Substitutions in a nanobody designed against a DUF6503 family protein

The target is a DUF6503 family protein from Bacteroidota: MMQKLLDPGLNYEYLGEASFNEREYHTIKITFNQIGDKPTDIYQIYLNKETLLVDRFLFTVADKGVMDTPLLMEIKYEEIEGKLIPSHRRYKKSSWDANVIDAPWIEVKWSDIRFNNDLTIEDLEKSQ

The starting nanobody, numbered sequentially along its chain, is: EVQLVESGGGLVQPGGSLRLSCAASGRTFGINPVGWFRQAPGQEREFVALIFWNGGITDYSDSAKGRFTISRDNAKNTVYLQMNSLKPEDTGVYFCAALDILNRFKRYWGQGTQVTVSS

Predicted complex (target, then binder):
């Protein structure tokens, strides 16, 4: 372990910088300490250098066997009444370099998930 | 829930120094990235500096490099911005921001502290 974090149930690795559509990002890999034999998820987040927002991240769904190829989540933010709201989310299969497959996105709109913006397992299953 | 409170702003002459503080309450910063942004009147909020966990990785805007230093004291749950060689262009409201990775990557802001560099 090259670095230990203040929250020991999680592991963080800085992967360097990345660019997408003229936006610059810090890239961070997040893994979880394994407890027992259950597989754990991997996240790779893209932290926008100008905003400190995560508008893109790659993730696995270990409980559903989605480990070989991650999903890419994209999040669009809109300012509504002085608050920045994640108004639109979409995801599909991707490489770990965030190169998505040639297929339609699975769209998750604000109006489709009341004011709780949680990604659910059911949403991920529909991405197939 | 994280609440962020900035302090240390003020009026300073060009060439002077200030040290800003950002203290978190409710929950510790923990492993979350913490940054400083600034906003001059009539302009968009712009990035100044960012520090990751343990202080091993930092990032600075071009205007901050060589003059500003971001650091964190995990025992005090506080992040600092040491600003040296201040210029009138550094005038603005300085905001602390933290990313809450464990809460769906939600970004939190403090209320800001005013920095004025004027002769």
């Amino acid at each position: 372990m090259m670095q230990k974090l203040l929250d020991p149930g999680l592991n963080y690795e800085y992967l360097g910088e990345a660019s997408f559509n003229e936006r610059e990002y810090h890239t961070i890999k997040i893994t979880f300490n394994q407890i027992g034999d259950k597989p754990t998820d991997i996240y790779q987040i893209y932290l926008n250098k100008e905003t400190l927002l995560v508008d893109r991240f790659l993730f696995t769904v270990a409980d559903k066997g989605v480990m070989d190829t991650p999903l890419l989540m994209e999040i669009k933010y809109e300012e509504i009444e002085g608050k920045l709201i994640p108004s639109h989310r979409r995801y599909k299969k991707s490489s770990w370099d965030a190169n998505v497959i040639d297929a339609p996105w699975i769209e998750v709109k604000w109006s489709d998930i009341r004011f709780n913006n949680d990604l659910t397992i059911e949403d991920l299953e529909k991405s197939q | 829930e994280v609440q962020l409170v900035e302090s240390g702003g003020g009026l300073v002459q060009p060439g002077g120094s200030l040290r800003l503080s950002c203290a978190a309450s409710g929950r510790t910063f923990g492993i979350n990235p913490v940054g400083w942004f600034r906003q001059a009147p009539g302009q968009e909020r712009e990035f100044v500096a960012l520090i990751f966990w343990n202080g091993g990785i930092t990032d600075y805007s071009d205007s901050a490099k060589g003059r500003f230093t971001i650091s964190r004291d995990n025992a005090k749950n506080t992040v600092y911005l040491q600003m040296n060689s201040l210029k009138p262009e550094d005038t603005g409201v300085y905001f602390c921001a933290a990313l809450d990775i464990l809460n769906r990557f939600k970004r939190y802001w403090g209320q800001g502290t005013q920095v004025t560099v004027s002769s």

All structures and binding effects described here are computed predictions, and none has been measured.

The first variant changes the binder's glycine 35 to asparagine and phenylalanine 52 to tyrosine, and ranks far worse than the starting design, which remains the reference. In the reference, Phe52 of CDR2 lies against the target's Tyr14, His26, Ile28 and Leu47, while Gly35 grazes target Leu52. The variant cannot be placed reliably on the target. Added bulk and polarity may fit poorly against this largely nonpolar surface.

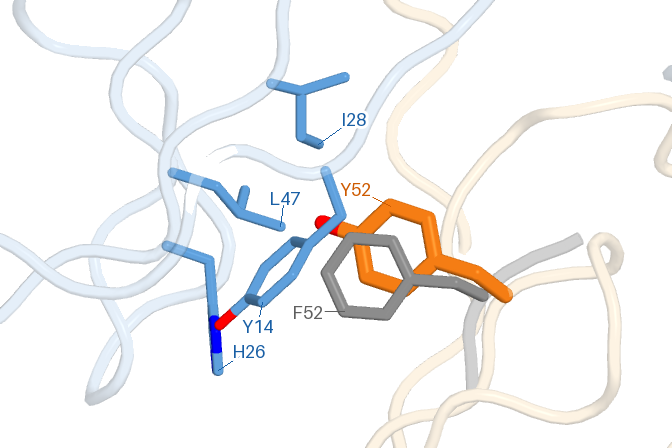
Phenylalanine 52 to tyrosine, overlaid on the reference pose, with the old side chain gray, the new one orange, and target Tyr14, His26, Ile28 and Leu47 blue. In every panel, a dashed line is a polar contact in that particular model; the text counts only contacts that most of the models share.

Swapping alanine 98 to isoleucine and lysine 106 to threonine, both in CDR3, gives a variant that ranks better. Residue 98 only brushes the target's Leu52 in either form, and residue 106 has no stable partner before or after, so these contacts do not explain the gain. The variant becomes the reference.

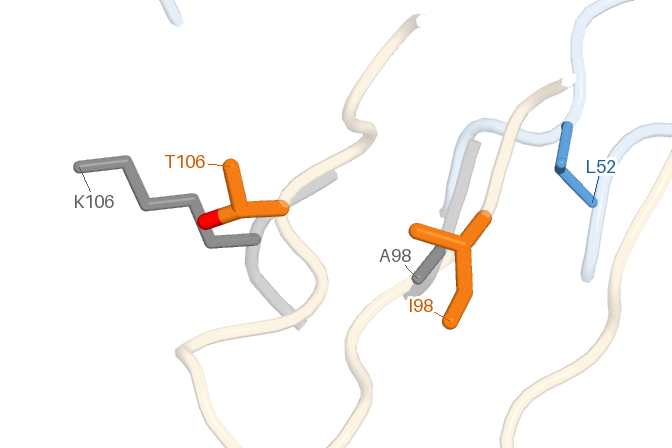
Lysine 106 to threonine and alanine 98 to isoleucine, with target Leu52.

With proline 33 to valine and arginine 104 to leucine, the design ranks worse, and neither swap is kept. Val33 in CDR1 preserves proline's contact with the target's Leu47, but Leu104 in CDR3 gives up arginine's contact with target Phe115. Elsewhere, binder Leu50 reaches target His26, and the binder's framework residue Phe37 parts from target Thr51.

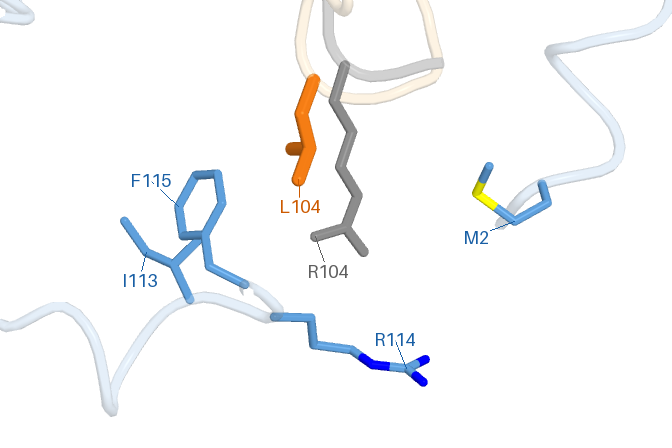
Arginine 104 to leucine, with target Met2, Ile113, Arg114 and Phe115.

Changing isoleucine 98 to alanine and leucine 102 to phenylalanine ranks worse, leaving the reference unchanged. Residue 98 stays at the fringe of the target's Leu52. In CDR3, Leu102 rests on target Leu5, whereas Phe102 meets target Leu6 and Leu10. The ring thus finds hydrophobic partners of its own, and the contacts offer no clear reason for the decline.

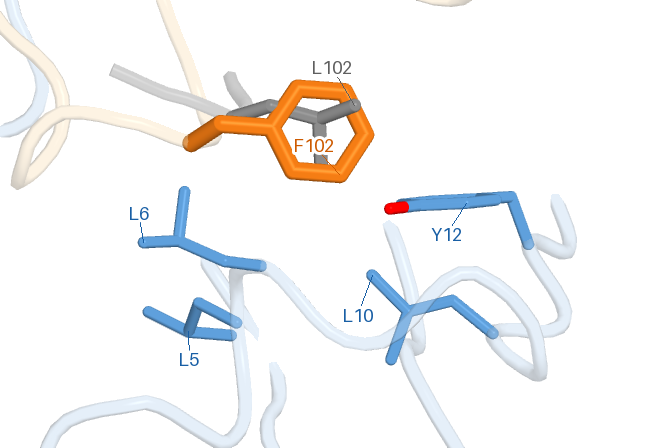
Leucine 102 to phenylalanine, with target Leu5, Leu6, Leu10 and Tyr12.

A variant pairing proline 33 to asparagine with aspartate 59 to asparagine ranks far worse and is dropped. Its position on the target is too uncertain to assign contacts. In the reference, Pro33 sits against target Leu47, and Asp59 in CDR2 hydrogen bonds to target His26. A polar amide may be a poor neighbor for the leucine, and neutralizing the carboxylate may weaken the predicted hydrogen bond.

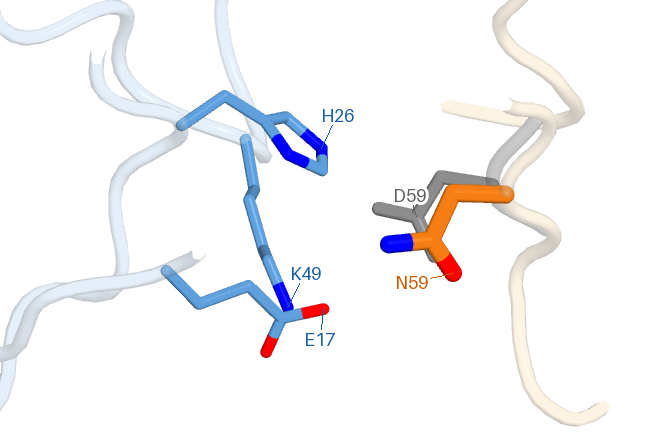
Aspartate 59 to asparagine, overlaid on the reference pose, with target Glu17, His26 and Lys49.

Together, proline 33 to leucine, leucine 102 to threonine and arginine 104 to threonine rank far worse, so the reference stands. Leu33 still meets the target's Leu47, residue 102 moves from target Leu5 to Leu6, and Thr104 lacks arginine's contact with target Phe115. CDR2 also suffers: binder Phe52 loses target His26 and Leu47, and binder Trp53 loses target Ile28. The larger Leu33 may crowd Phe52 away from their shared partner.

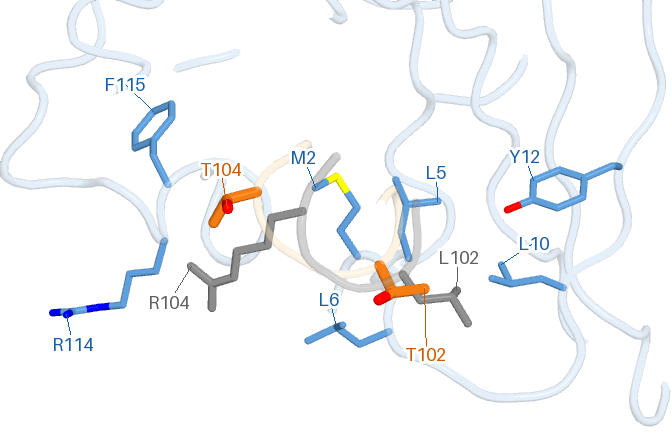
Arginine 104 to threonine and leucine 102 to threonine, with target Leu5, Leu6, Leu10 and Phe115.

When the swaps are aspartate 59 to glutamate and leucine 102 to tyrosine, the variant ranks far worse and is set aside. No dependable bound structure emerges. Glutamate keeps the charge but may be too long to reproduce aspartate's hydrogen bond to the target's His26, while tyrosine brings a bulky, hydroxyl-bearing ring to a position that faces target Leu5 in the reference.

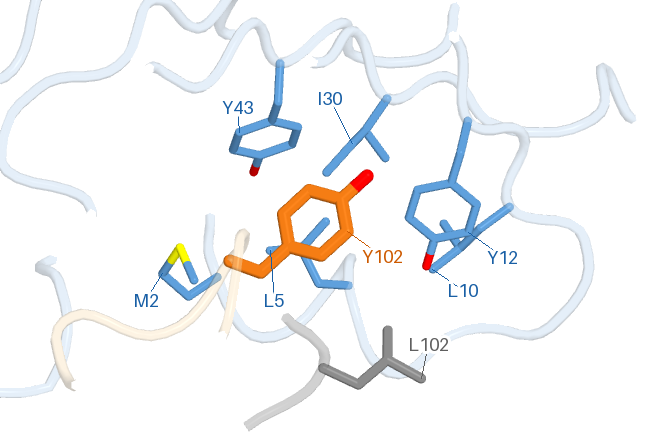
Leucine 102 to tyrosine, overlaid on the reference pose, with target Leu5, Leu10, Tyr12, Ile30 and Tyr43.

The combination of phenylalanine 29 to arginine, isoleucine 98 to alanine and arginine 104 to isoleucine ranks better. Where Phe29 in CDR1 has no lasting contact, Arg29 forms a salt bridge with the target's Asp7. Ile104 only skims target Arg89, Ile113 and Phe115, and Ala98 remains peripheral. The binder repositions, bringing its Asn32 and Asn54 onto target Tyr12 and its Ile101 onto target Ile30. Its Ile31 and Trp53 leave target Tyr12, and Trp53 also leaves target Ile28. Either the charge pair or the new seating could contribute, and all three swaps enter the reference.

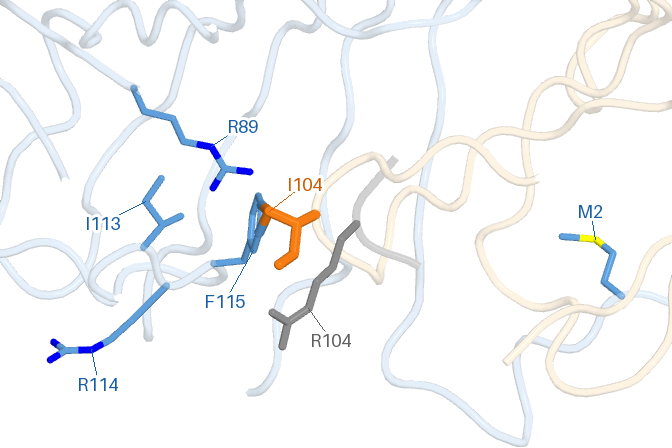
Arginine 104 to isoleucine, with target Met2, Arg89, Ile113, Arg114 and Phe115.

Changing tryptophan 53 to tyrosine and isoleucine 101 to valine yields a better-ranking variant, which becomes the reference. Tyr53 engages the target's Tyr12 from a position where tryptophan no longer has a steady partner, and Val101 retains isoleucine's contacts with target Tyr12 and Ile30. The smaller ring may suit the repositioned CDR2, although the swaps are not tested separately. The salt bridge from binder Arg29 to target Asp7 disappears, suggesting that it is dispensable.

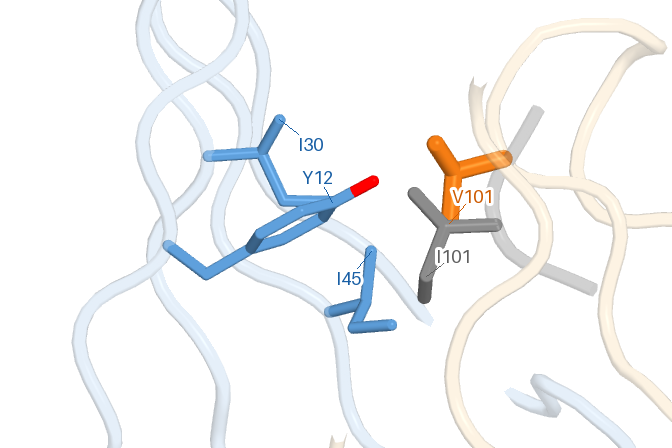
Isoleucine 101 to valine, with target Tyr12, Ile30 and Ile45.

With threonine 28 to tyrosine and phenylalanine 105 to leucine, the design ranks worse and is not retained. Residue 28 stays out of contact. Phe105 in CDR3 nestles among the target's Tyr43, Ile45, Val54 and Phe57, but Leu105 lies against target Ile75 instead, perhaps because it fills that patch poorly. As the binder moves, its Gly30 gains a backbone hydrogen bond to target Tyr12, while its Leu99 and Leu102 lose target Leu47 and Leu10, respectively.

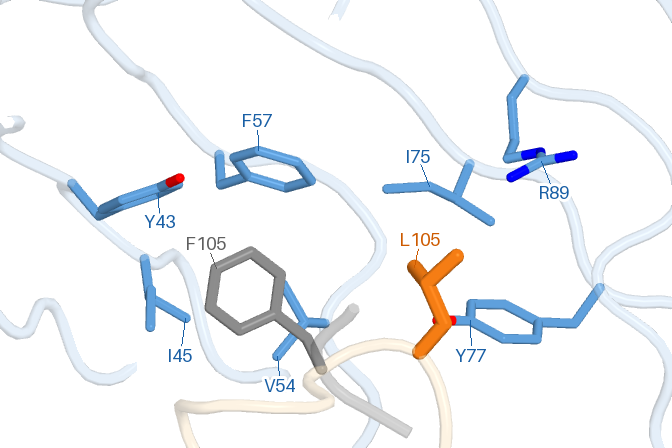
Phenylalanine 105 to leucine, with target Tyr43, Ile45, Val54, Phe57 and Ile75.

Returning arginine 29 to phenylalanine, tyrosine 53 to tryptophan and valine 101 to isoleucine ranks worse, and the reference is kept. Phe29 lacks arginine's contact with the target's Leu10, and Ile101 misses target Ile30, although Trp53 reaches target Tyr12 and Ile28. The altered orientation separates binder Asn32 from target Tyr12 and binder Phe105 from target Tyr43. It also puts binder Asp59 near target Glu17, where the negative charges may repel.

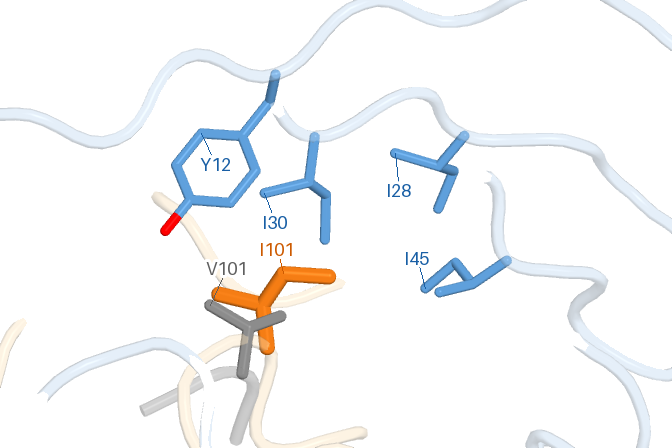
Valine 101 to isoleucine, with the reference binder overlaid on the variant's pose beside target Tyr12, Ile28, Ile30 and Ile45.

Two CDR3 swaps, leucine 99 to isoleucine and arginine 107 to glutamate, rank far worse and are discarded. Residue 99 trades the target's Leu47 and Val54 for its Leu52. Arg107 hydrogen bonds to the backbone of target Thr51 and lies along target Leu52 and Leu53, all of which Glu107 scarcely reaches. Glutamate is shorter and cannot donate such a bond, which plausibly contributes. Binder Phe37 also loses target Glu50.

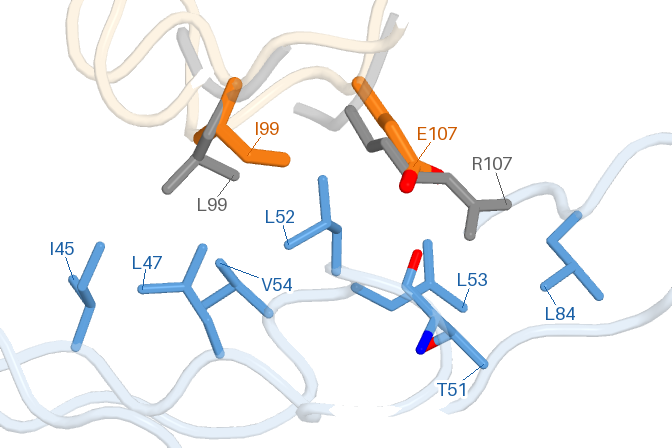
Arginine 107 to glutamate and leucine 99 to isoleucine, with target Leu47, Thr51, Leu52, Leu53 and Val54.

A variant carrying proline 33 to valine and tyrosine 53 to leucine ranks far worse and does not replace the reference. Val33 touches the target's Leu52 as well as Leu47, but Leu53 fails to hold target Tyr12. The binder settles differently, its Leu50, Leu99 and Phe105 losing target Leu52, Leu47 and Tyr43, respectively. Hydrophobicity alone appears insufficient for this pair of positions.

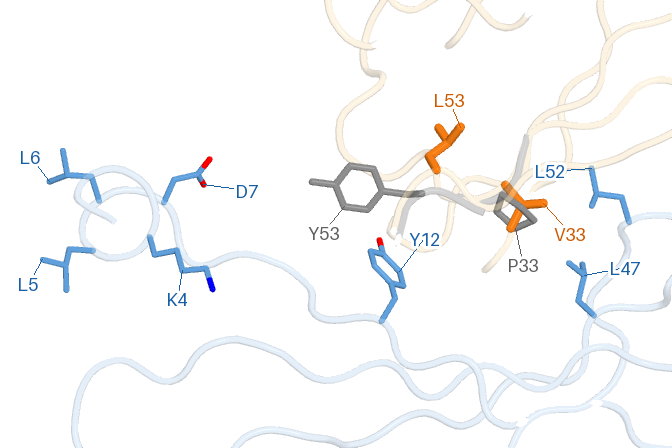
Proline 33 to valine and tyrosine 53 to leucine, with target Leu5, Tyr12, Leu47 and Leu52.

Swapping phenylalanine 52 to leucine, phenylalanine 105 to tyrosine and arginine 107 to isoleucine ranks worse, and none is carried forward. In a shifted complex, Leu52 of the binder keeps the target's Tyr14 and Ile28 but loses His26 and Leu47. Tyr105 moves to target Ile75, Tyr77, Pro86 and Arg89, hydrogen bonding to the arginine. Ile107 retains target Leu52 and Leu53 without the bond to target Thr51. The new contacts apparently do not offset those lost.

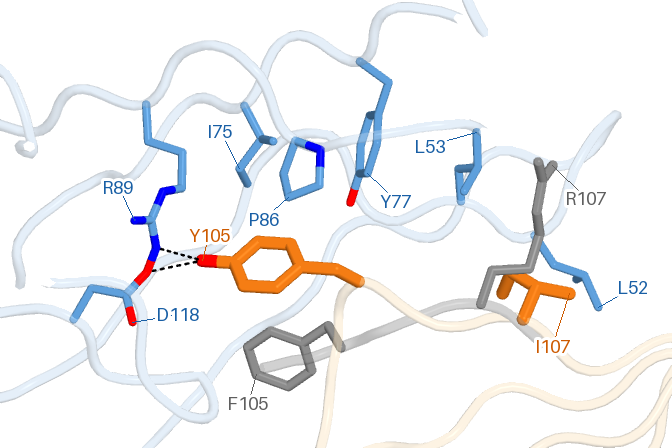
Phenylalanine 105 to tyrosine and arginine 107 to isoleucine, with target Leu52, Leu53, Ile75, Tyr77, Pro86 and Arg89.

With asparagine 32 to serine, proline 33 to leucine and phenylalanine 105 to isoleucine, the ranking is far worse, and the reference holds. Ser32 and Leu33 preserve contact with the target's Tyr12 and Leu47, respectively, but Ile105 leaves phenylalanine's patch for target Tyr77 and Pro86. The binder moves, its Phe52 and Leu99 both losing target Leu47, and Phe52 losing target His26 as well. This resembles the earlier Leu33 variant.

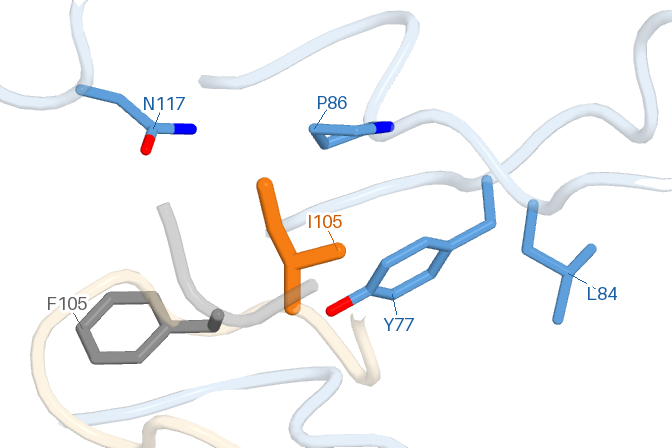
Phenylalanine 105 to isoleucine, with the reference binder overlaid on the variant's pose beside target Tyr77, Leu84, Pro86 and Asn117.

Combining asparagine 32 to serine, proline 33 to leucine and tyrosine 53 to glutamine ranks far worse than the reference. Residues 32 and 33 keep their partners, but Gln53 does not maintain contact with the target's Tyr12. The binder is displaced, with its Phe105 losing target Tyr43 and its Phe52 losing target Leu47. The latter loss recurs in every Leu33 variant, consistent with crowding at that site.

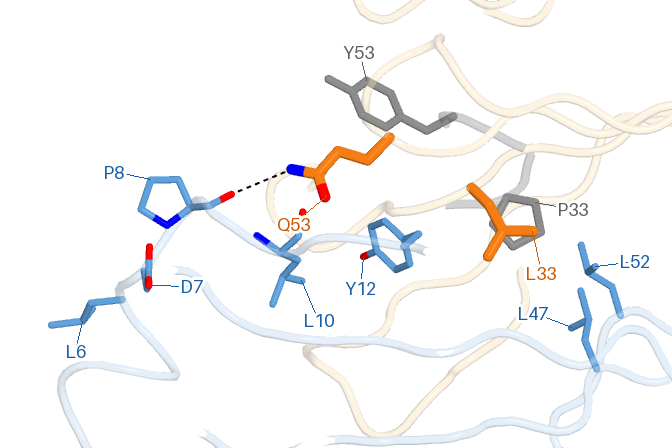
Proline 33 to leucine and tyrosine 53 to glutamine, with target Asp7, Leu10, Tyr12, Leu47 and Leu52.

The best design overall is the standing reference, which ranks far better than the start and has a confidently predicted interface. It carries phenylalanine 29 to arginine, tryptophan 53 to tyrosine, isoleucine 101 to valine, arginine 104 to isoleucine and lysine 106 to threonine.

Its sequence is: EVQLVESGGGLVQPGGSLRLSCAASGRTRGINPVGWFRQAPGQEREFVALIFYNGGITDYSDSAKGRFTISRDNAKNTVYLQMNSLKPEDTGVYFCAALDVLNIFTRYWGQGTQVTVSS

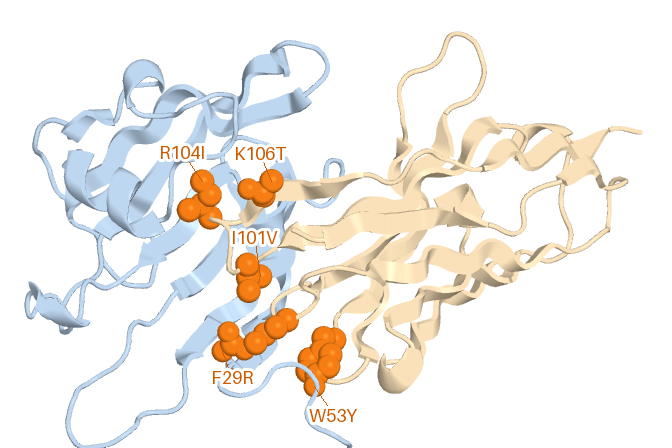
The final complex, with the target pale blue, the binder pale orange and side chains that differ from the start as orange spheres.

Against this target, the predictions favor a binder that covers the hydrophobic side chains of the strands with closely fitting shapes. Because no swap is tested alone, preferences at individual positions are inferences. The interface centers on two binder phenylalanines: Phe52 against target Tyr14, His26, Ile28 and Leu47, and Phe105 against target Tyr43, Ile45, Val54 and Phe57. A compact Pro33 and an aliphatic Leu99 in the binder help cover target Leu47, and its Phe37 and Leu50 cover target Leu52.

Around the target's Tyr12, the favored binder places an aromatic Tyr53, a small nonpolar Val101, Asn32 and Asn54, the last hydrogen bonding to the target backbone. Its Arg29 and Leu102 meet target Leu10. The predictions also favor a short acid at binder position 59 for target His26, and arginine at binder position 107 for the backbone of target Thr51. The binder's Ile104 and Thr106 accompany gains without an evident contact role.

The predictions disfavor variants that replace the binder's Pro33, exchange either central phenylalanine for tyrosine or an aliphatic residue, remove the ring at 53, put an aromatic or polar residue at 102, or alter the hydrogen-bonding side chains at 59 and 107.